# Engineering a nanobody against Hydrogenimonas cytochrome c

Target, cytochrome c from Hydrogenimonas: MKKIVLTMLIMTGLLCAESYTKADRIKDMHKMAGGMKLIQNGFLYRCPEHSCLIDGAERILGVVKTLETQEMKDFLPEDQKYAYKFGQKSARMIELYAKDLIDSAKSNNMDDALEDYNQILRQCASCHLRLRK

Starting nanobody binder, numbered sequentially along the chain: QVQLQESGGGSVQAGGSLKLSCAASGRDISTFIIGWFRQAPGQDREFVATISHRDSTSYADSVKGRFTISRDNAKNTGYLQMNSLKPEDTAVYYCAALDPPDGDGFDMEWYWGQGTQVTVSS

Structure prediction before any mutation:
């Protein structure tokens, strides 16, 4: 009985949702920045089949879903609930634009791809320049 | 400037389907992002789905696989197809449209409809 209870508590503990820490946010922001750098390189250098744009946007998509649900209390004003909702909205907008960027790059529509990148950057700026504490 | 009118709400039994419409007037919204949000009594308004002007989509986890957002720019209209409805989907559903910022840095602004009631009974 004690082994079974301990095993269940350990398994329950491993299955419990962990809080999103400052270290988690920094790691995710490094992944976002890496994606943005690849996209920038895709406009500055010739990557086969626009692969730098596509890979950069896919890296962003791999992280952005997590940001859509996080409050990032170490980064955003803790006393303003609407700042968290705005940050989550910005993450959803980035998801949409990153998907559009992949489609534009695959279709070789580079004017649209550039506009998609501009919109992603604008969403980044909305938090980093206007909302961060 | 932009007016949004939702329609297609109503009552349905669990497992049923409804299709919501969001007709825009005042401006052509073909370049806007269209979104659906919902609010149950006593709850905060929650995100349901969005669609870009080029038909990229994002869904809340609670509706993914059951709901489909779409748009018909020729009709200046967005849609939300809701299948496999559950009592937990009972809410007022709001359409929203967002004019993305241009290179001049204009403020982003959502336009909102008045809402349409969806009621799903057991």
């Amino acid at each position: 009985m004690k082994k079974i209870v301990l095993t269940m508590l350990i398994m329950t503990g491993l299955l419990c949702a962990e809080s999103y820490t400052k270290a988690d946010r920094i790691k995710d922001m490094h992944k976002m920045a890496g994606g943005m750098k690849l996209i920038q390189n895709g406009f500055l250098y010739r990557c086969p089949e626009h692969s730098c744009l596509i890979d950069g946007a896919e890296r962003i998509l791999g992280v952005v879903k997590t940001l859509e649900t996080q409050e990032m209390k170490d980064f955003l004003p803790e006393d303003q609930k609407y700042a968290y909702k705005f940050g989550q909205k910005s993450a959803r907008m980035i998801e949409l634009y990153a998907k559009d960027l992949i489609d534009s790059a695959k279709s070789n529509n580079m004017d649209d791809a550039l506009e998609d990148y501009n919109q992603i950057l604008r969403q980044c700026a909305s938090c980093h320049l206007r909302l961060r504490k | 400037q932009v007016q949004l009118q939702e329609s297609g709400g109503g009552s349905v039994q669990a497992g049923g389907s409804l299709k919501l419409s969001c007709a825009a007037s005042g401006r052509d919204i073909s370049t806007f992002i269209i979104g659906w949000f919902r609010q149950a009594p006593g709850q905060d308004r929650e995100f349901v789905a969005t669609i870009s002007h080029r038909d990229s989509t994002s869904y809340a986890d609670s509706v993914k696989g059951r709901f489909t957002i779409s748009r018909d720019n020729a009709k200046n209209t967005g849609y939300l197809q809701m299948n496999s409805l559950k009592p937990e989907d009972t809410a007022v559903y709001y359409c929203a449209a967002l004019d993305p910022p241009d290179g001049d840095g204009f403020d982003m602004e959502w336009y909102w409809g008045q809402g349409t009631q969806v009621t799903v009974s057991s």

All structures and binding outcomes here are computed predictions, not measurements.

## Trial 1: Ser30→Arg + Ser58→Val + Asp107→Arg + Glu109→Lys

Judged against the starting design, our first baseline, these replacements confer diminished predicted binding. Of the original residues, only Ser58 makes a steady contact, a hydrogen bond to target Glu95. The variant cannot be placed reliably on the target. Its added positive charge may suit a site containing several lysines and arginines poorly, but no single cause is isolated.

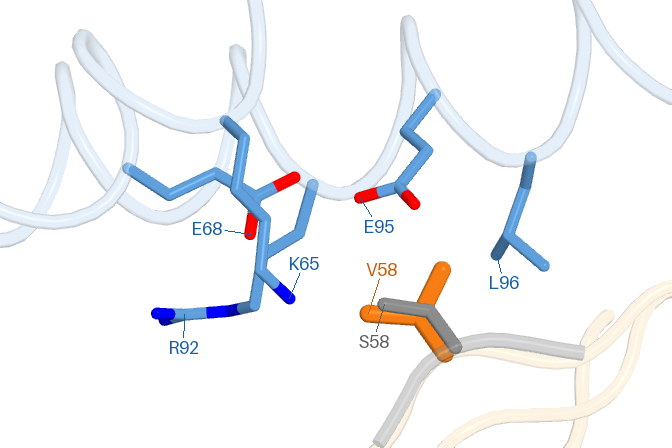
Ser58→Val is shown with the old side chain gray, the new one orange, and target residues, including Glu95 and Leu96, blue. The close-ups each come from a single predicted structure, whose polar contacts are dashed; the description keeps to bonds found in a majority of the models.

## Trial 2: Ser56→Trp + Ser58→Thr

Per the model, Ser56→Trp + Ser58→Thr probably lowers affinity. Binder Ser56 rests against target Lys99 and hydrogen-bonds to target Asp100. Threonine preserves the hydroxyl at position 58, so bulky tryptophan is the likelier problem, although no dependable complex emerges to confirm this.

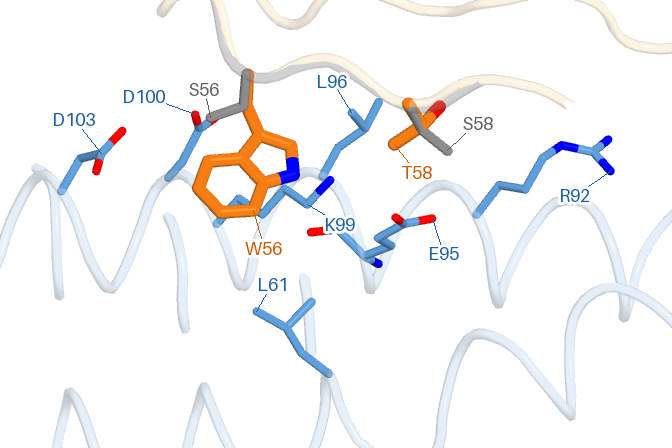
Ser56→Trp + Ser58→Thr is overlaid on the baseline pose near target Glu95, Lys99 and Asp100.

## Trial 3: Arg54→His + Thr57→Trp

The Arg54→His + Thr57→Trp variant is predicted to bind worse. Binder Arg54 forms salt bridges with target Asp112 and Asp116, while binder Thr57 makes a backbone hydrogen bond with target Lys99. The new contacts are uncertain, but histidine, shorter and mostly neutral, plausibly serves those aspartates poorly.

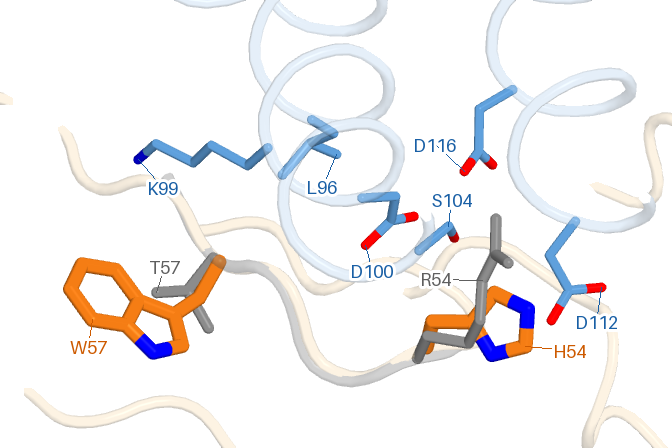
Arg54→His + Thr57→Trp is overlaid on the baseline pose near target Lys99, Asp112 and Asp116.

## Trial 4: Arg54→His + Ser56→Met + Pro100→Leu + Met108→Tyr

These four replacements modify the binder, and its predicted affinity falls. They remove the charge of Arg54 and the hydroxyl of Ser56, both facing target aspartates. In the binder's CDR3 loop, they also replace Pro100, which grazes target Tyr97 and Gln119, and Met108, which lies against target Met93. No clear binding arrangement results.

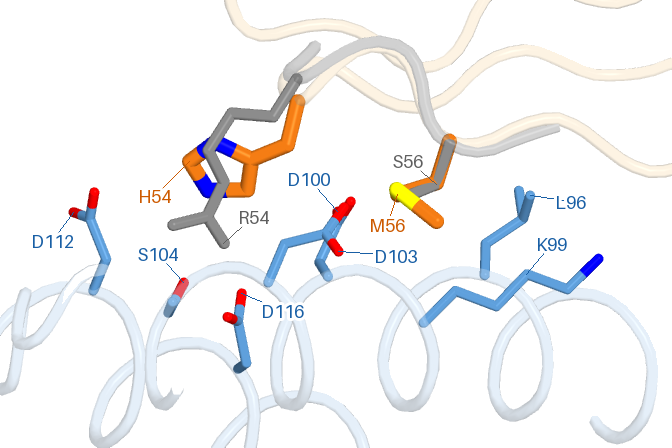
Arg54→His + Ser56→Met is overlaid on the baseline pose near target Asp100, Asp112 and Asp116.

## Trial 5: Pro101→Ser + Gly103→Met

With Pro101→Ser + Gly103→Met, modelled affinity falls. Binder Pro101 makes a backbone hydrogen bond with target Gln119, and binder Gly103 brushes target Arg122. Proline and glycine both have unusual backbone preferences, so the loop may change shape, though the variant's placement is too uncertain to tell.

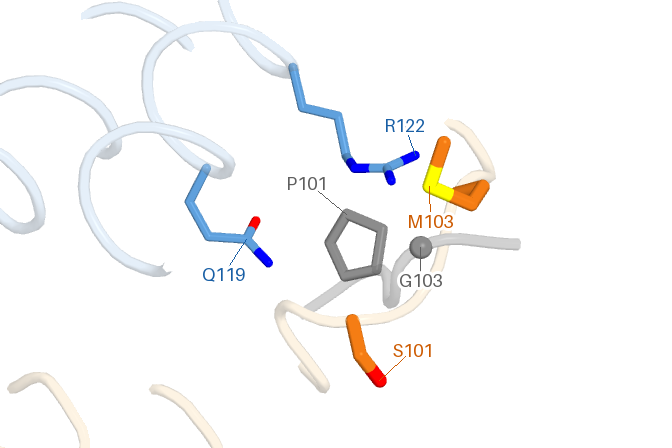
Pro101→Ser + Gly103→Met is overlaid on the baseline pose near target Gln119 and Arg122.

## Trial 6: Thr50→Ser + Arg54→Tyr + Tyr59→His + Leu98→Val

Against the baseline, this combination confers diminished predicted binding. Binder Thr50, Tyr59 and Leu98 originally meet target Leu96, Lys65 and Met93, through a glancing contact, a backbone hydrogen bond and packing, respectively. Their replacements cannot be located with confidence. Losing the Arg54 salt bridges is again one possible cause.

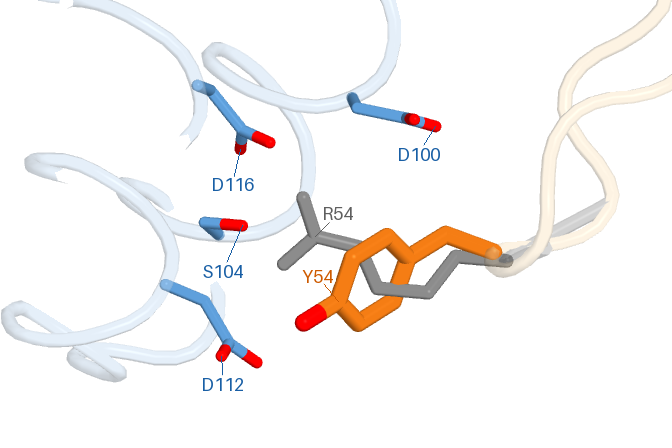
Arg54→Tyr is overlaid on the baseline pose near target Asp112 and Asp116.

## Trial 7: Thr50→Leu + Arg54→Ser

According to the model, Thr50→Leu + Arg54→Ser probably lowers affinity. Leucine adds bulk beside target Leu96, while serine has neither arginine's reach nor its charge for the target aspartates. Either could matter, as the bound structure is unresolved. The starting design remains the baseline.

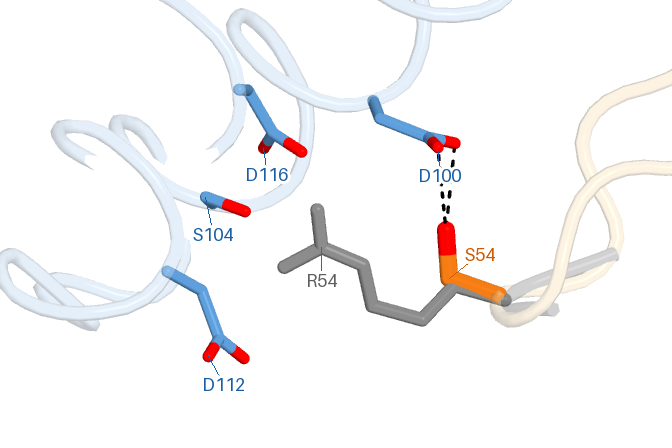
Arg54→Ser is shown with target Asp100, Ser104, Asp112 and Asp116.

## Trial 8: Asp102→Thr + Met108→Glu

The Asp102→Thr + Met108→Glu variant is predicted to bind far better and becomes the baseline. Binder position 108 trades packing against target Met93 for a salt bridge to target Lys89 and a hydrogen bond to target Gln123. Binder position 102 only skims target Arg122, before and after.

Nearby, binder Gly105 gains a backbone hydrogen bond to target Arg122, and binder Phe106 settles against target Arg122 and Ala125, although binder Asp44 loses its salt bridge to target Lys85. Glutamate's charge pairing is an attractive explanation, but the gain belongs to both replacements together.

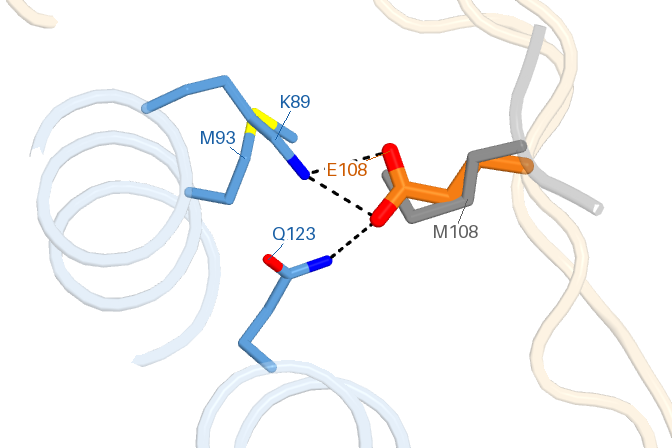
Met108→Glu is shown with target Lys89, Met93 and Gln123.

## Trial 9: His53→Ser + Asp55→Gly + Ser58→Val + Asp107→Glu

The binder takes these four replacements, and its predicted affinity rises, so all are carried forward. Position 58 exchanges its hydrogen bond for packing against target Glu95 and Leu96, the latter a natural partner for nonpolar valine. The other three new residues hold no steady contact.

Binder Thr50 now packs against target Leu96, binder Asp104 engages target Lys89 and Ser126, and binder Pro101 releases target Gln119 and Arg122. Val58 also appears in trial 1, showing that a losing combination need not condemn each member.

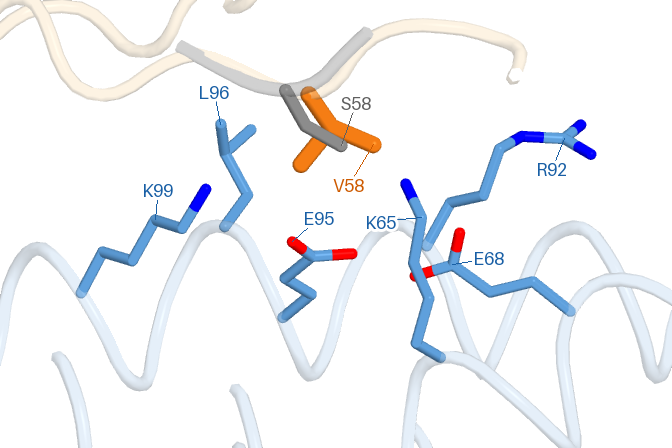
Ser58→Val is shown with target Arg92, Glu95 and Leu96.

## Trial 10: Ile33→Trp + Ser52→Val

With Ile33→Trp + Ser52→Val, predicted affinity falls sharply. Both original residues lie against target Leu96, and Ser52 also hydrogen-bonds to target Asp100. No trustworthy complex emerges, but tryptophan may crowd this patch, and valine's side chain cannot supply the hydrogen bond.

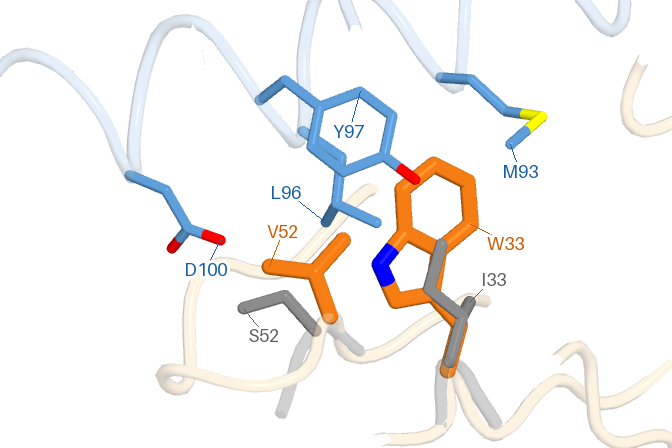
Ile33→Trp + Ser52→Val is overlaid on the baseline pose near target Met93, Leu96 and Asp100.

## Trial 11: Arg54→Glu + Thr57→Val + Pro101→Ala + Asp104→Ser

Judged against the baseline, this set confers greatly diminished predicted binding. Glutamate at binder position 54 would face target Asp100, Asp112 and Asp116, plausibly turning attraction into repulsion. Serine also cannot keep binder Asp104's salt bridges to target Arg122 and Arg130. The variant has no settled position, and the four effects cannot be separated.

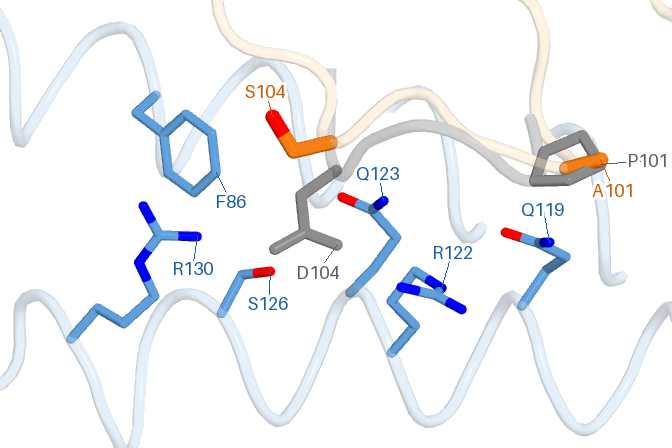
Pro101→Ala + Asp104→Ser is overlaid on the baseline pose near target Gln119, Arg122 and Arg130.

## Trial 12: Ser56→Asp + Tyr59→Lys

Per the model, Ser56→Asp + Tyr59→Lys probably lowers affinity greatly. Binder Ser56 hydrogen-bonds to target Asp100, and binder Tyr59 makes a backbone hydrogen bond with target Lys65. Each replacement would bring like charges together, which suggests repulsion, although the new geometry is uncertain.

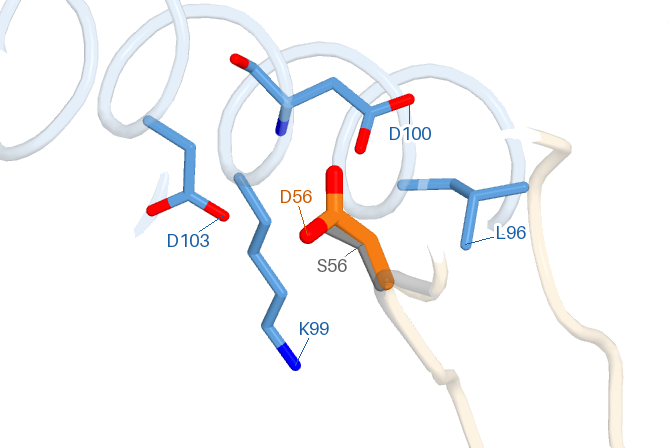
Ser56→Asp is overlaid on the baseline pose near target Lys99, Asp100 and Asp103.

## Trial 13: Gly103→Arg + Glu109→Lys

The Gly103→Arg + Glu109→Lys variant is expected to bind better and becomes the baseline. Neither new residue contacts the target steadily, so the effect may be indirect, through CDR3's shape. Binder Pro101 and Thr102 gain backbone hydrogen bonds to target Gln119 and Arg122, respectively, and binder Ile33 gains packing against target Met93. Binder Asp104 meanwhile lets go of target Lys89, Ser126 and Arg130.

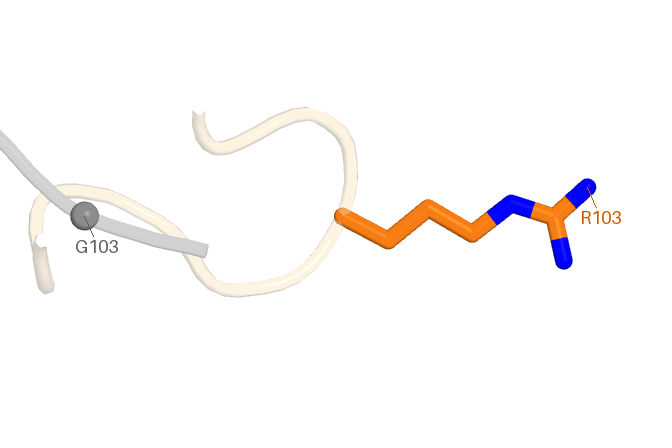
Gly103→Arg is shown with the old binder overlaid on the new pose and no target residue close enough to draw.

## Trial 14: Ile33→Arg + Glu107→Val

Ile33→Arg + Glu107→Val modifies the binder, and its computed affinity falls steeply. Arginine keeps Ile33's packing against target Met93 and Leu96 but loses target Tyr97, and it brings charge into a nonpolar patch. Valine gives up the salt bridge that Glu107 makes with target Arg130 in this baseline. Both changes may contribute.

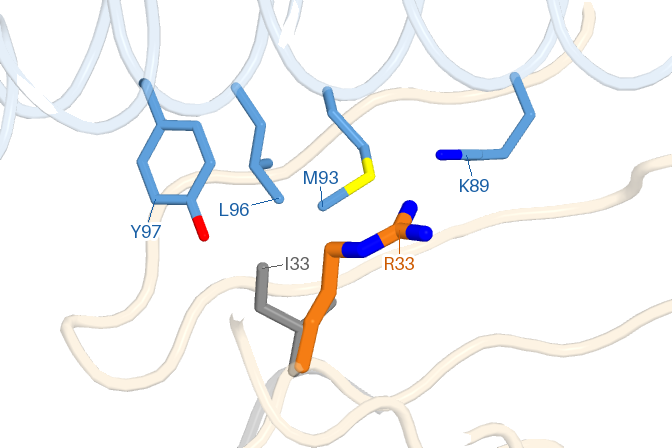
Ile33→Arg is shown with target Lys89, Met93, Leu96 and Tyr97.

## Trial 15: Thr31→Asn + Asp104→Tyr

With Thr31→Asn + Asp104→Tyr, predicted affinity stays about where it was, and the baseline is retained. Neither position holds a steady target contact before or after, which is consistent with this tolerance.

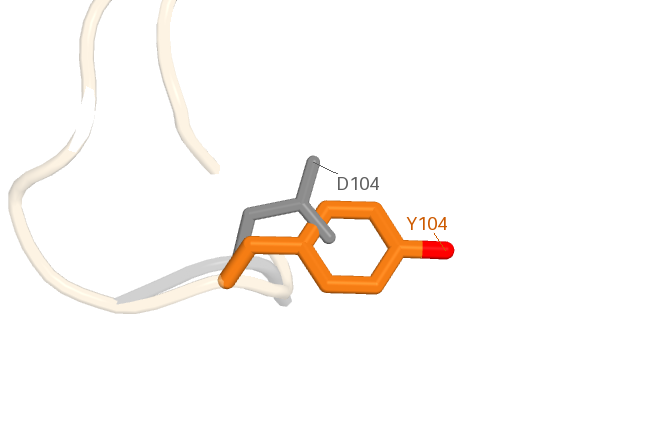
Asp104→Tyr is shown with no target residue close enough to draw.

## Trial 16: Asp104→Tyr + Phe106→Pro

Against the baseline, Asp104→Tyr + Phe106→Pro confers no appreciable change in predicted binding and is not kept. This time Tyr104 lies against target Ala125, Leu129 and Arg130, making a backbone hydrogen bond with the last. Binder position 106 keeps target Arg130 but exchanges target Ala125 for Phe86. New contacts alone evidently do not ensure a gain.

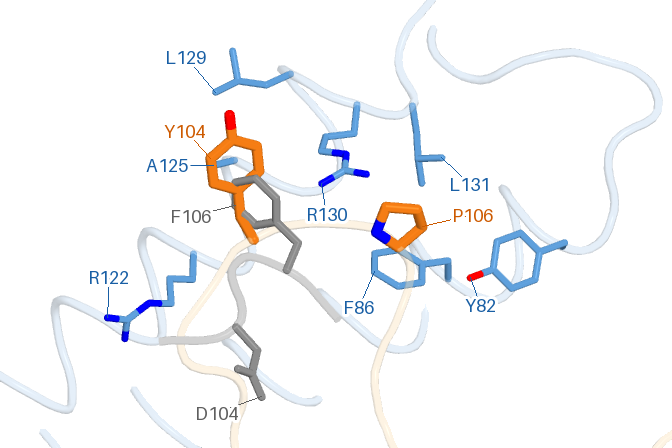
Asp104→Tyr + Phe106→Pro is shown near target Phe86, Ala125, Leu129 and Arg130, with the old binder overlaid on the new pose.

## Trial 17: Ser52→Ala + Arg54→Leu

In the model, Ser52→Ala + Arg54→Leu probably lowers affinity greatly. Neither nonpolar side chain can reproduce the original hydrogen bonds or salt bridges to target Asp100, Ser104, Asp112 and Asp116. Leaving this patch without polar partners may explain why no convincing complex is found.

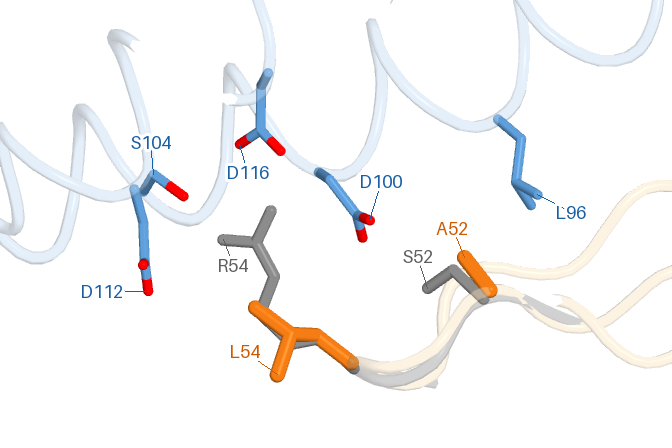
Ser52→Ala + Arg54→Leu is overlaid on the baseline pose near target Asp100, Asp112 and Asp116.

## Trial 18: Arg54→Lys + Phe106→Met

The Arg54→Lys + Phe106→Met variant is predicted to bind about equally, so the baseline stands. Lysine retains the salt bridges to target Asp112 and Asp116, while losing the one to target Asp100 and the hydrogen bond to target Ser104. Methionine leaves target Ala125, keeps target Arg130 and adds target Phe86, Ser126 and Leu131. Of the variants altering position 54, only this one keeps a full positive charge there and avoids a decline, suggesting that charge matters most.

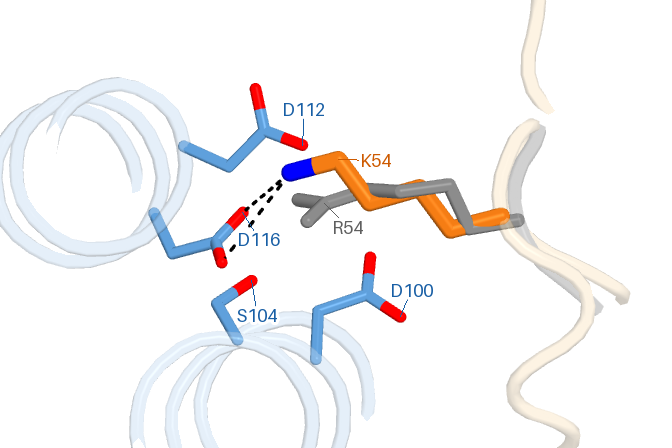
Arg54→Lys is shown with target Asp100, Ser104, Asp112 and Asp116.

## The final design and what the target wants

The best design combines trials 8, 9 and 13: His53→Ser + Asp55→Gly + Ser58→Val + Asp102→Thr + Gly103→Arg + Asp107→Glu + Met108→Glu + Glu109→Lys. It is predicted to bind far better than the start, with a confidently modelled interface.

Final sequence: QVQLQESGGGSVQAGGSLKLSCAASGRDISTFIIGWFRQAPGQDREFVATISSRGSTVYADSVKGRFTISRDNAKNTGYLQMNSLKPEDTAVYYCAALDPPTRDGFEEKWYWGQGTQVTVSS

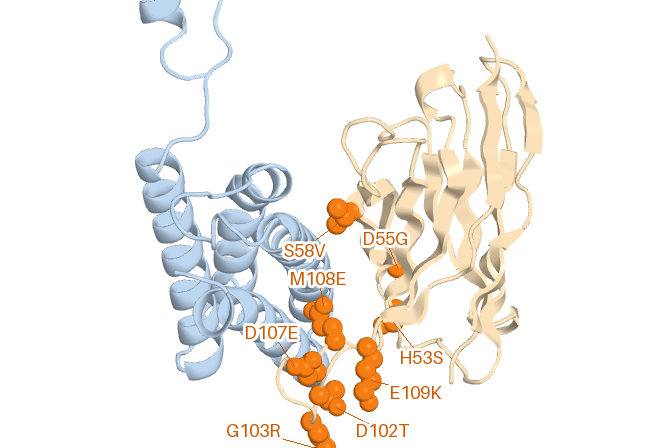
The final complex shows the target in pale blue, the binder in pale orange, and side chains that differ from the start as orange spheres.

On this helical site, the predictions favor a long, positive side chain at binder position 54, facing target Asp112 and Asp116, and small hydroxyl-bearing residues at binder 52 and 56, facing target Asp100. They favor moderately sized nonpolar residues at binder 33, 58 and 98, covering the patch of target Met93, Leu96 and Tyr97.

In CDR3, they favor glutamates at binder 107 and 108, opposite target Arg130 and Lys89, and a loop that makes backbone hydrogen bonds with target Gln119 and Arg122. Binder positions 31, 104 and 106 appear more tolerant.

Because every trial combines replacements, these preferences are inferences. With that caution, the predictions argue against removing the positive charge at binder 54, adding bulk or charge at 33, sacrificing the hydroxyls at 52 and 56, or placing like charges beside target Asp100 and Lys65.